Client: The target is a STAS domain-containing protein from Streptomyces: MHSFPDHTFSLATSTDSAGDVSITITGDLDYDTSDELLATAERQLERRPAPRHLRLDCARLAGCDSAGLSILLMIRRRADVTGTRLHLDNRPAALERVLGITGTLAHFTDAPAPERPAPEQPAPGQP

The starting nanobody, numbered sequentially along its chain, is: EVQLVESGGGVVQPGGSLRLSCAASGFTFSDHGMSWVRQAPGKGPEWVSSILVILDTTLYADSVKGRFTISRDNSKNTLYLQMNSLRPEDTALYYCARDLNLMKAVLGEVPVDHSSQGTLVTVSS

Co-folded model of the target and the binder:
Amino acid sequence: MHSFPDHTFSLATSTDSAGDVSITITGDLDYDTSDELLATAERQLERRPAPRHLRLDCARLAGCDSAGLSILLMIRRRADVTGTRLHLDNRPAALERVLGITGTLAHFTDAPAPERPAPEQPAPGQP
Amino acid sequence: EVQLVESGGGVVQPGGSLRLSCAASGFTFSDHGMSWVRQAPGKGPEWVSSILVILDTTLYADSVKGRFTISRDNSKNTLYLQMNSLRPEDTALYYCARDLNLMKAVLGEVPVDHSSQGTLVTVSS
């Protein structure tokens, strides 16, 4: 069995001086590769003390299927258990759109909820 | 061997309803996200809907949102698409896909998958 370079999935893990962890994702996050990301993230979340921040650097993420999205959501849930804040850094536009239409983007960002709607045309005194 | 077999298509009038089924075999159905894709005459394939493995999250193209409902029954290895309020522009060959690349799908870049026959839906008066 072999992994070939033009379809290469790889993860690179680094830890900063504060103990925060970054995992750089290269390639397709899909059914065949998602378990590797989950296992890698779980090893970091199981540290004692657990990291305060876990960052998934998505700049080189080339694709994401349903299994990939599911694993990102599962990592988010696992991070909650340890008190670790999960970040998806450098999200490609397509990933951002997937997260947006599913209503899951806030699970992966620190952006405040948009409480400043654009001035709307009608303001009929609705509650 | 992975097999996906679609059924439930037919001819209906505008405003009608159909329920499509996709029978899956050759893999652990519950471990995979599933999608519906359609190809209208003379057009390229178009992503319609997906159901994810975790959280039962469902995704819909804007053109079908509110009218179509994707679901799955893992005990029967079957994916469904309930189509209500059908319009002539819903006329297409519908097929299911395993592990569709969601990043490409939301950009309208859906590869043609020839591993299944699809089921034809015709909406006409």

Consultant: Every structure and outcome here is computed, with no experimental confirmation.

Client: Binder His32 rests against target Tyr31, and binder Leu107 against target Ala94. Is the predicted effect of His32Tyr with Leu107Trp positive, negative or null?

Consultant: Negative, so the starting design remains the template, the best design so far. Tyr32 keeps the Tyr31 contact, and Trp107 spreads over target Ala93, Ala94 and Arg97. These contacts don't explain the loss.

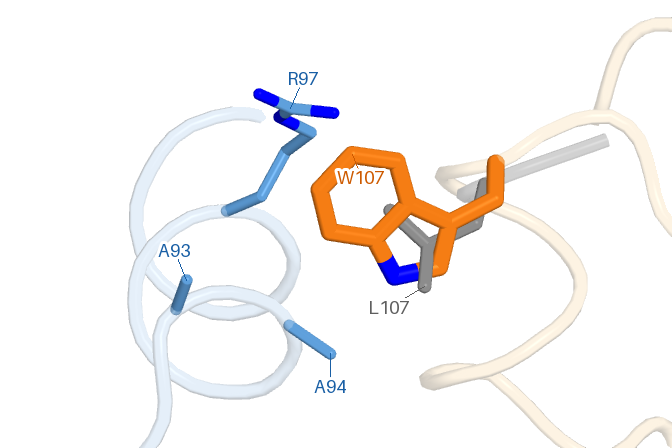
Leu107Trp beside target Ala93, Ala94 and Arg97, with the old side chain gray, the new one orange and target residues blue. Only one of the repeated predictions is pictured each time, with dashes for its possible hydrogen bonds; the text goes by what most predictions agree on, which may be fewer bonds.

Client: Binder Leu100 grazes target residues 64–66. Binder Leu102 makes a backbone hydrogen bond with target Cys64 and touches Asp65, Leu69 and Val98. Good or bad for binding: Leu100Arg with Leu102Tyr?

Consultant: Very bad, by prediction, and the template stays. No reliable pose emerges. Tyrosine may be too bulky for that site, but either change could be responsible.

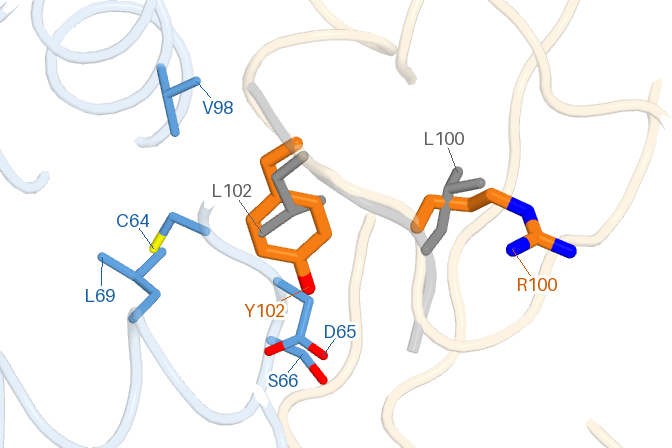
Leu102Tyr and Leu100Arg with target Cys64, Asp65, Ser66, Leu69 and Val98.

Client: Binder Val106 lies against target Arg97 and Val98, its backbone hydrogen-bonding to Arg97. After Val106Leu with Leu100Arg, does binding go down?

Consultant: Yes, predicted binding falls steeply, again without a dependable pose. Arg100 is the shared suspect, though it never appears alone.

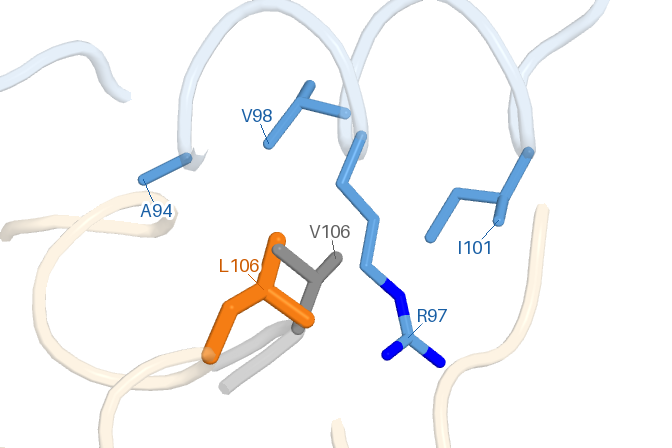
Val106Leu with target Ala94, Arg97, Val98 and Ile101.

Client: Binder Thr57 touches target Thr102. Suppose Thr57Asn were present. Would this be a poorer binder?

Consultant: No, it is predicted to be about as good, so Thr57 stays. Asn57 only brushes target Leu73 and Arg77. New contacts from binder Leu55 to target Met74 and binder Leu59 to target Thr104 may compensate.

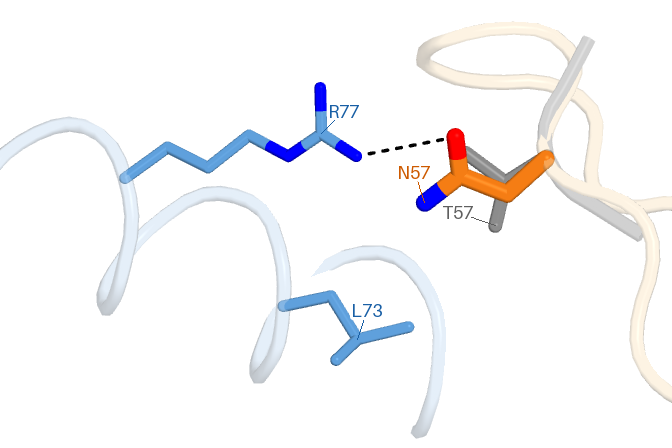
Thr57Asn near target Leu73 and Arg77, with the old binder laid onto the new pose.

Client: Binder Asn101 skims target Gly63, Cys64 and Asp65, while binder Ala105 has no steady contact. Is the Asn101Asp, Ala105Val candidate tighter or looser than the template?

Consultant: Tighter in the prediction, and it becomes the template. Neither position gains contacts, although binder Leu59 picks up target Thr104 and binder Met103 picks up target Val98. Binder Leu102 leaves target Asp65. The benefit may be indirect, through the shape of the binder's loop.

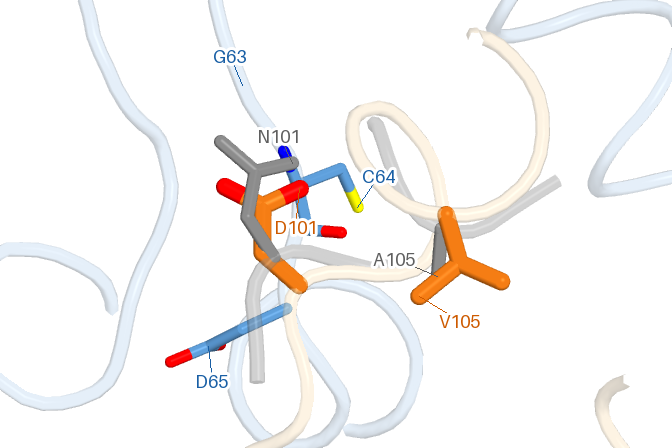
Asn101Asp and Ala105Val with target Gly63, Cys64 and Asp65.

Client: Binder Leu59 touches target Thr102 and Thr104. Binder Met103 nestles between the target's loop 61–64 and helical Ala94, Leu95 and Val98. How would you characterise Leu59Asn with Met103Gln?

Consultant: Strongly unfavourable for predicted binding, so neither is kept. There is no trustworthy pose. Polar amides probably replace this hydrophobic packing poorly, though their separate effects are unknown.

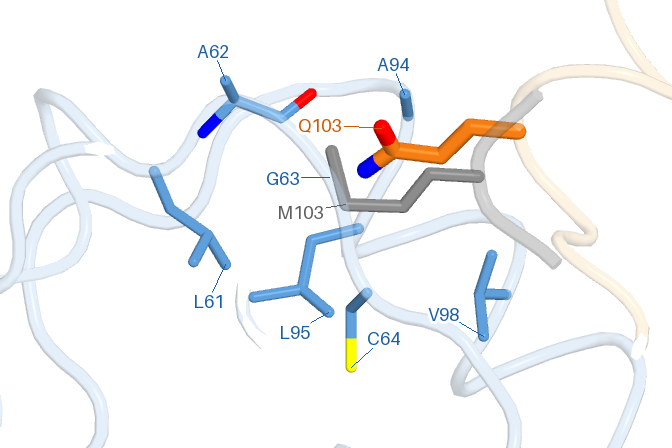
Met103Gln with target residues 61–64, Ala94, Leu95 and Val98.

Client: Binder Gly33 grazes target Ser66, and binder Pro111 has no lasting contact. Is the effect of Gly33Ser with Pro111Ser positive, negative or null?

Consultant: About null, as modelled, and the template stands. Ser33 settles against Ser66, while Ser111 stays clear. The pose shifts, adding backbone hydrogen bonds from binder Leu100 and Met103 to target Ser66 and Cys64 respectively, without evident benefit.

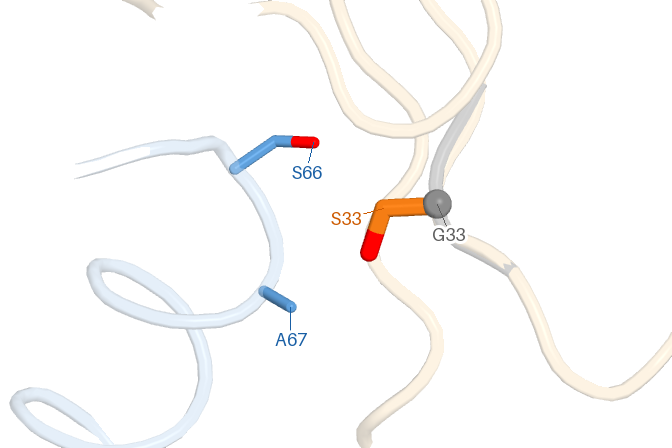
Gly33Ser near target Ser66 and Ala67, with the old binder laid onto the new pose.

Client: Binder Asp31 brushes target Tyr31, and binder Ile54 lies on target Ser70 and Met74. Good or bad: Asp31Phe with Ile54Phe?

Consultant: Neither, by prediction, so the template is unchanged. Phe31 still only brushes Tyr31, while Phe54 meets target Ile71 and Met74. Binder Val53 and Leu55 gain contacts along that helix, but aromatic bulk seems to offer no net advantage.

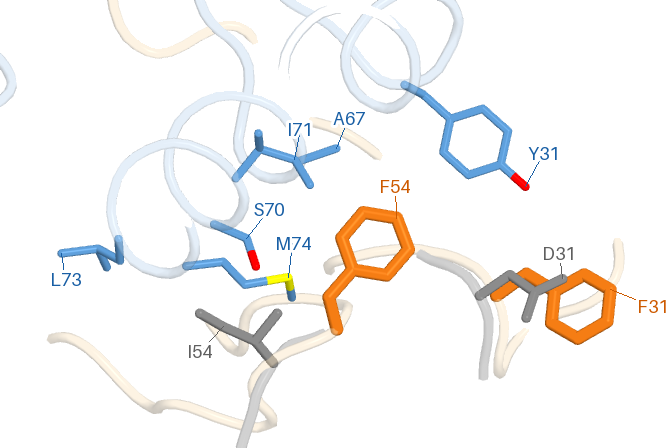
Ile54Phe and Asp31Phe with target Tyr31, Ser70, Ile71 and Met74.

Client: Binder His32 sits against target Tyr31, and binder Gly33 just reaches target Ser66. After His32Tyr with Gly33Ala, does binding go down?

Consultant: Yes, predicted binding drops sharply, and both are discarded. Tyr32 retains Tyr31 and Ala33 presses on Ser66, so the contacts offer no explanation. Tyr32 appears in two losing candidates, which casts suspicion on it without isolating it.

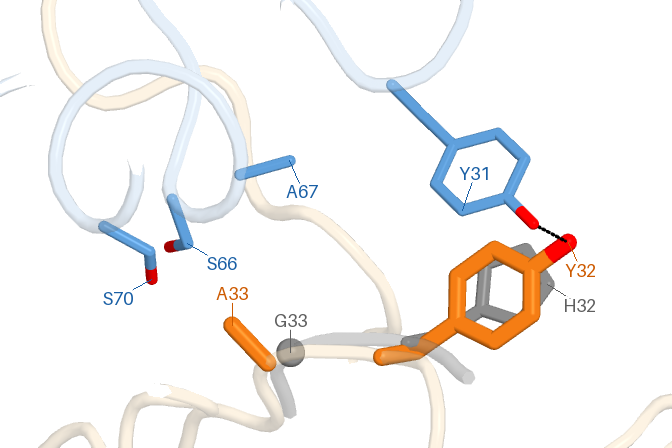
His32Tyr and Gly33Ala with target Tyr31, Ser66, Ala67 and Ser70.

Client: Binder Asp99 touches target Tyr31, near the like-charged target Asp65. Binder Leu102 hydrogen-bonds to target Cys64 and contacts Val98. Would Asp99Glu with Leu102Arg make a poorer binder?

Consultant: Yes, a far poorer one in the prediction, so the template holds. Arg102 keeps Val98 but loses the backbone bond. Glu99 gains a hydrogen bond to target Ala67's backbone but presses against Asp65, as does binder Asp101. Charge repulsion and the lost bond could both contribute.

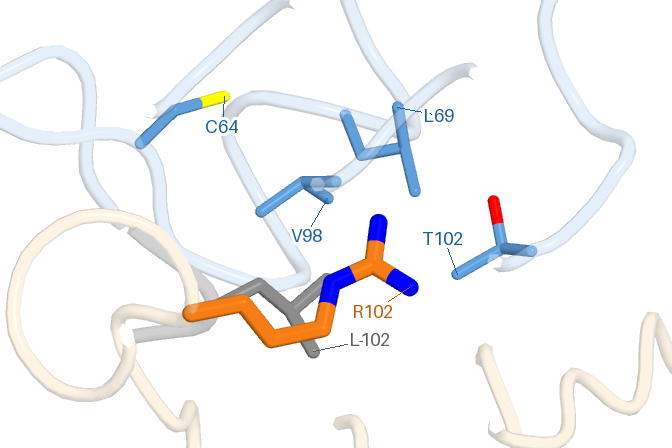
Leu102Arg with target Cys64, Leu69, Val98 and Thr102.

Client: Binder Ile54 contacts target Ser70 and Met74. Is Ile54Val alone tighter or looser than the template?

Consultant: Neither: expected affinity is about level, and Ile54 stays. Valine keeps both contacts, suggesting that isoleucine's extra carbon matters little.

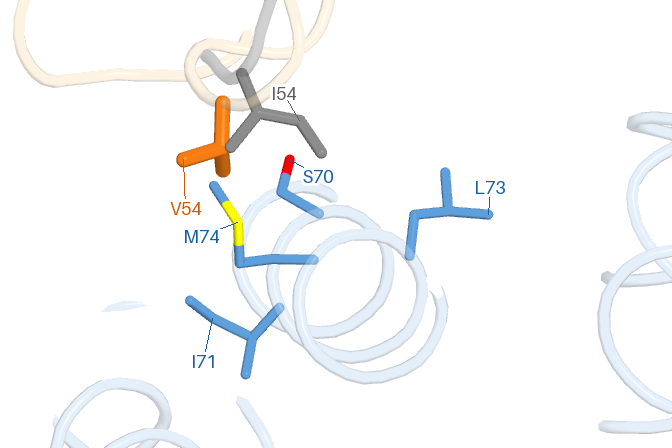
Ile54Val with target Ser70, Ile71, Leu73 and Met74.

Client: Binder Gly33 has only its glancing contact with target Ser66. How would you characterise Gly33Glu?

Consultant: Favourable: predicted binding improves, and Glu33 joins the template. It lies against target Ser66 and Ala67 and hydrogen-bonds to Ser70. Glutamate probably reaches a partner that the shorter serine and alanine cannot. Meanwhile, binder Leu55 trades target Arg77 for Leu73 and Met74.

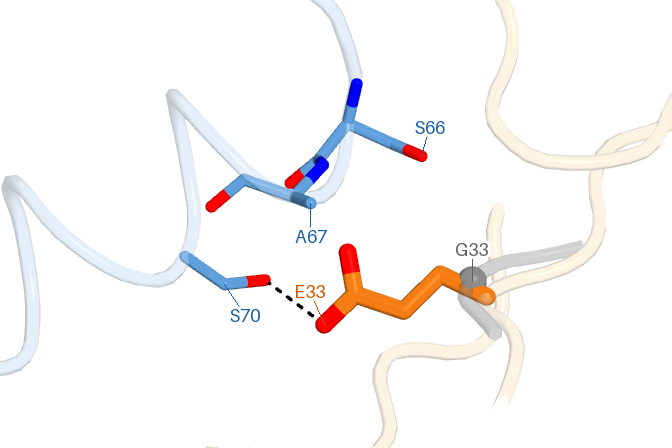
Gly33Glu with target Ser66, Ala67 and Ser70.

Client: Binder Leu55 now touches target Leu73 and Met74, and binder Leu107 touches target Ala94. Is the effect of Leu55Asp with Leu107Gln positive, negative or null?

Consultant: Positive, as computed, and both enter the template. Asp55 forms a salt bridge with target Arg77, Gln107 keeps Ala94, and binder Ile54 takes over Leu73. Charge pairing is a plausible reason, but neither change is isolated.

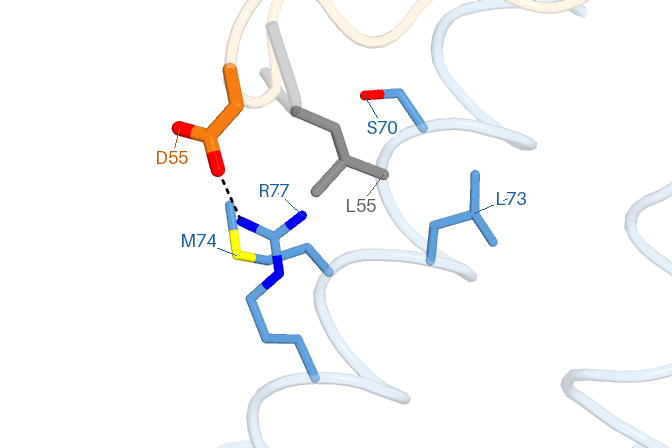
Leu55Asp with target Ser70, Leu73, Met74 and Arg77.

Client: Binder Val105 makes no steady target contact. Good or bad: reverting it with Val105Ala?

Consultant: Bad for predicted binding, so valine stays. Ala105 also lacks a steady contact. Binder Gln107 loses target Ala94, while binder Leu59 gains target Thr102. Valine may support the loop's shape, which suggests it contributed to the earlier gain alongside Asp101.

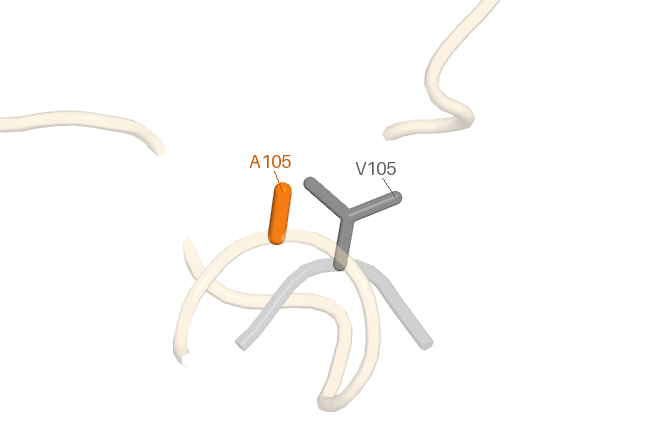
Val105Ala, with no target residue close enough to be drawn.

Client: Binder Leu59 rests on target Thr104. After Leu59Thr, does binding go down?

Consultant: Yes, predicted binding falls greatly, and leucine stays. Thr59 only skims target Thr102 and Thr104. It is probably too short and polar, consistent with the loss in the candidate containing Asn59.

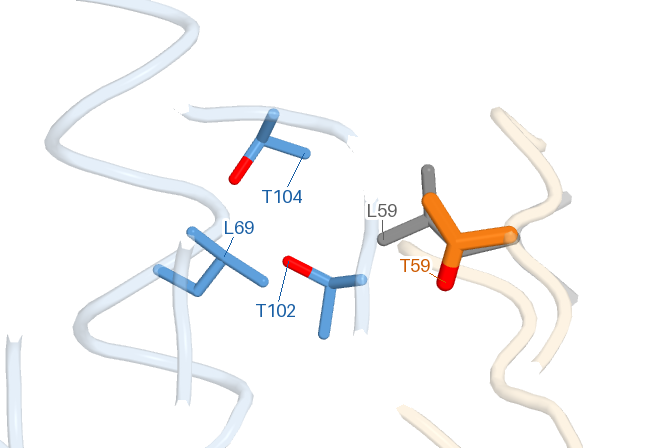
Leu59Thr with target Leu69, Thr102 and Thr104.

Client: Which design is best overall?

Consultant: The one carrying Gly33Glu, Leu55Asp, Asn101Asp, Ala105Val and Leu107Gln. It is predicted to bind far better than the start, with a confidently modelled interface: EVQLVESGGGVVQPGGSLRLSCAASGFTFSDHEMSWVRQAPGKGPEWVSSILVIDDTTLYADSVKGRFTISRDNSKNTLYLQMNSLRPEDTALYYCARDLDLMKVVQGEVPVDHSSQGTLVTVSS

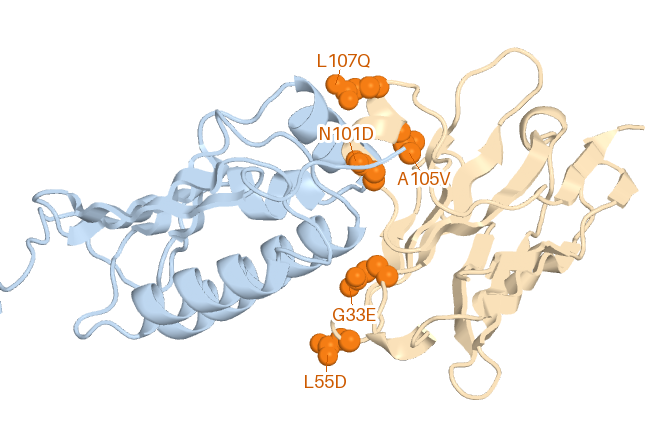
The final complex, with the target pale blue, the binder pale orange and side chains that differ from the start as orange spheres.

Client: What does this target want from a binder?

Consultant: The predictions favor a hydrophobic core of binder Leu102, Met103 and Val106 against the target's Cys64 region and the helix bearing Ala94 and Val98. Backbone hydrogen bonds join binder Leu102 and Met103 to target Cys64, and binder Leu100 to target Ser66.

Around that core, they favor binder Leu59 reaching target Thr104, binder Glu33 hydrogen-bonding to target Ser70, and probably binder Asp55 pairing with target Arg77. Binder position 54 accepts several hydrophobic sizes, while 105 prefers valine to alanine despite lacking direct contact.

They disfavor threonine at binder position 59. With less certainty, because the changes come in pairs, they also argue against arginine at 100 or 102, tyrosine at 32 or 102, glutamine at 103, and a longer acid at 99 crowding target Asp65.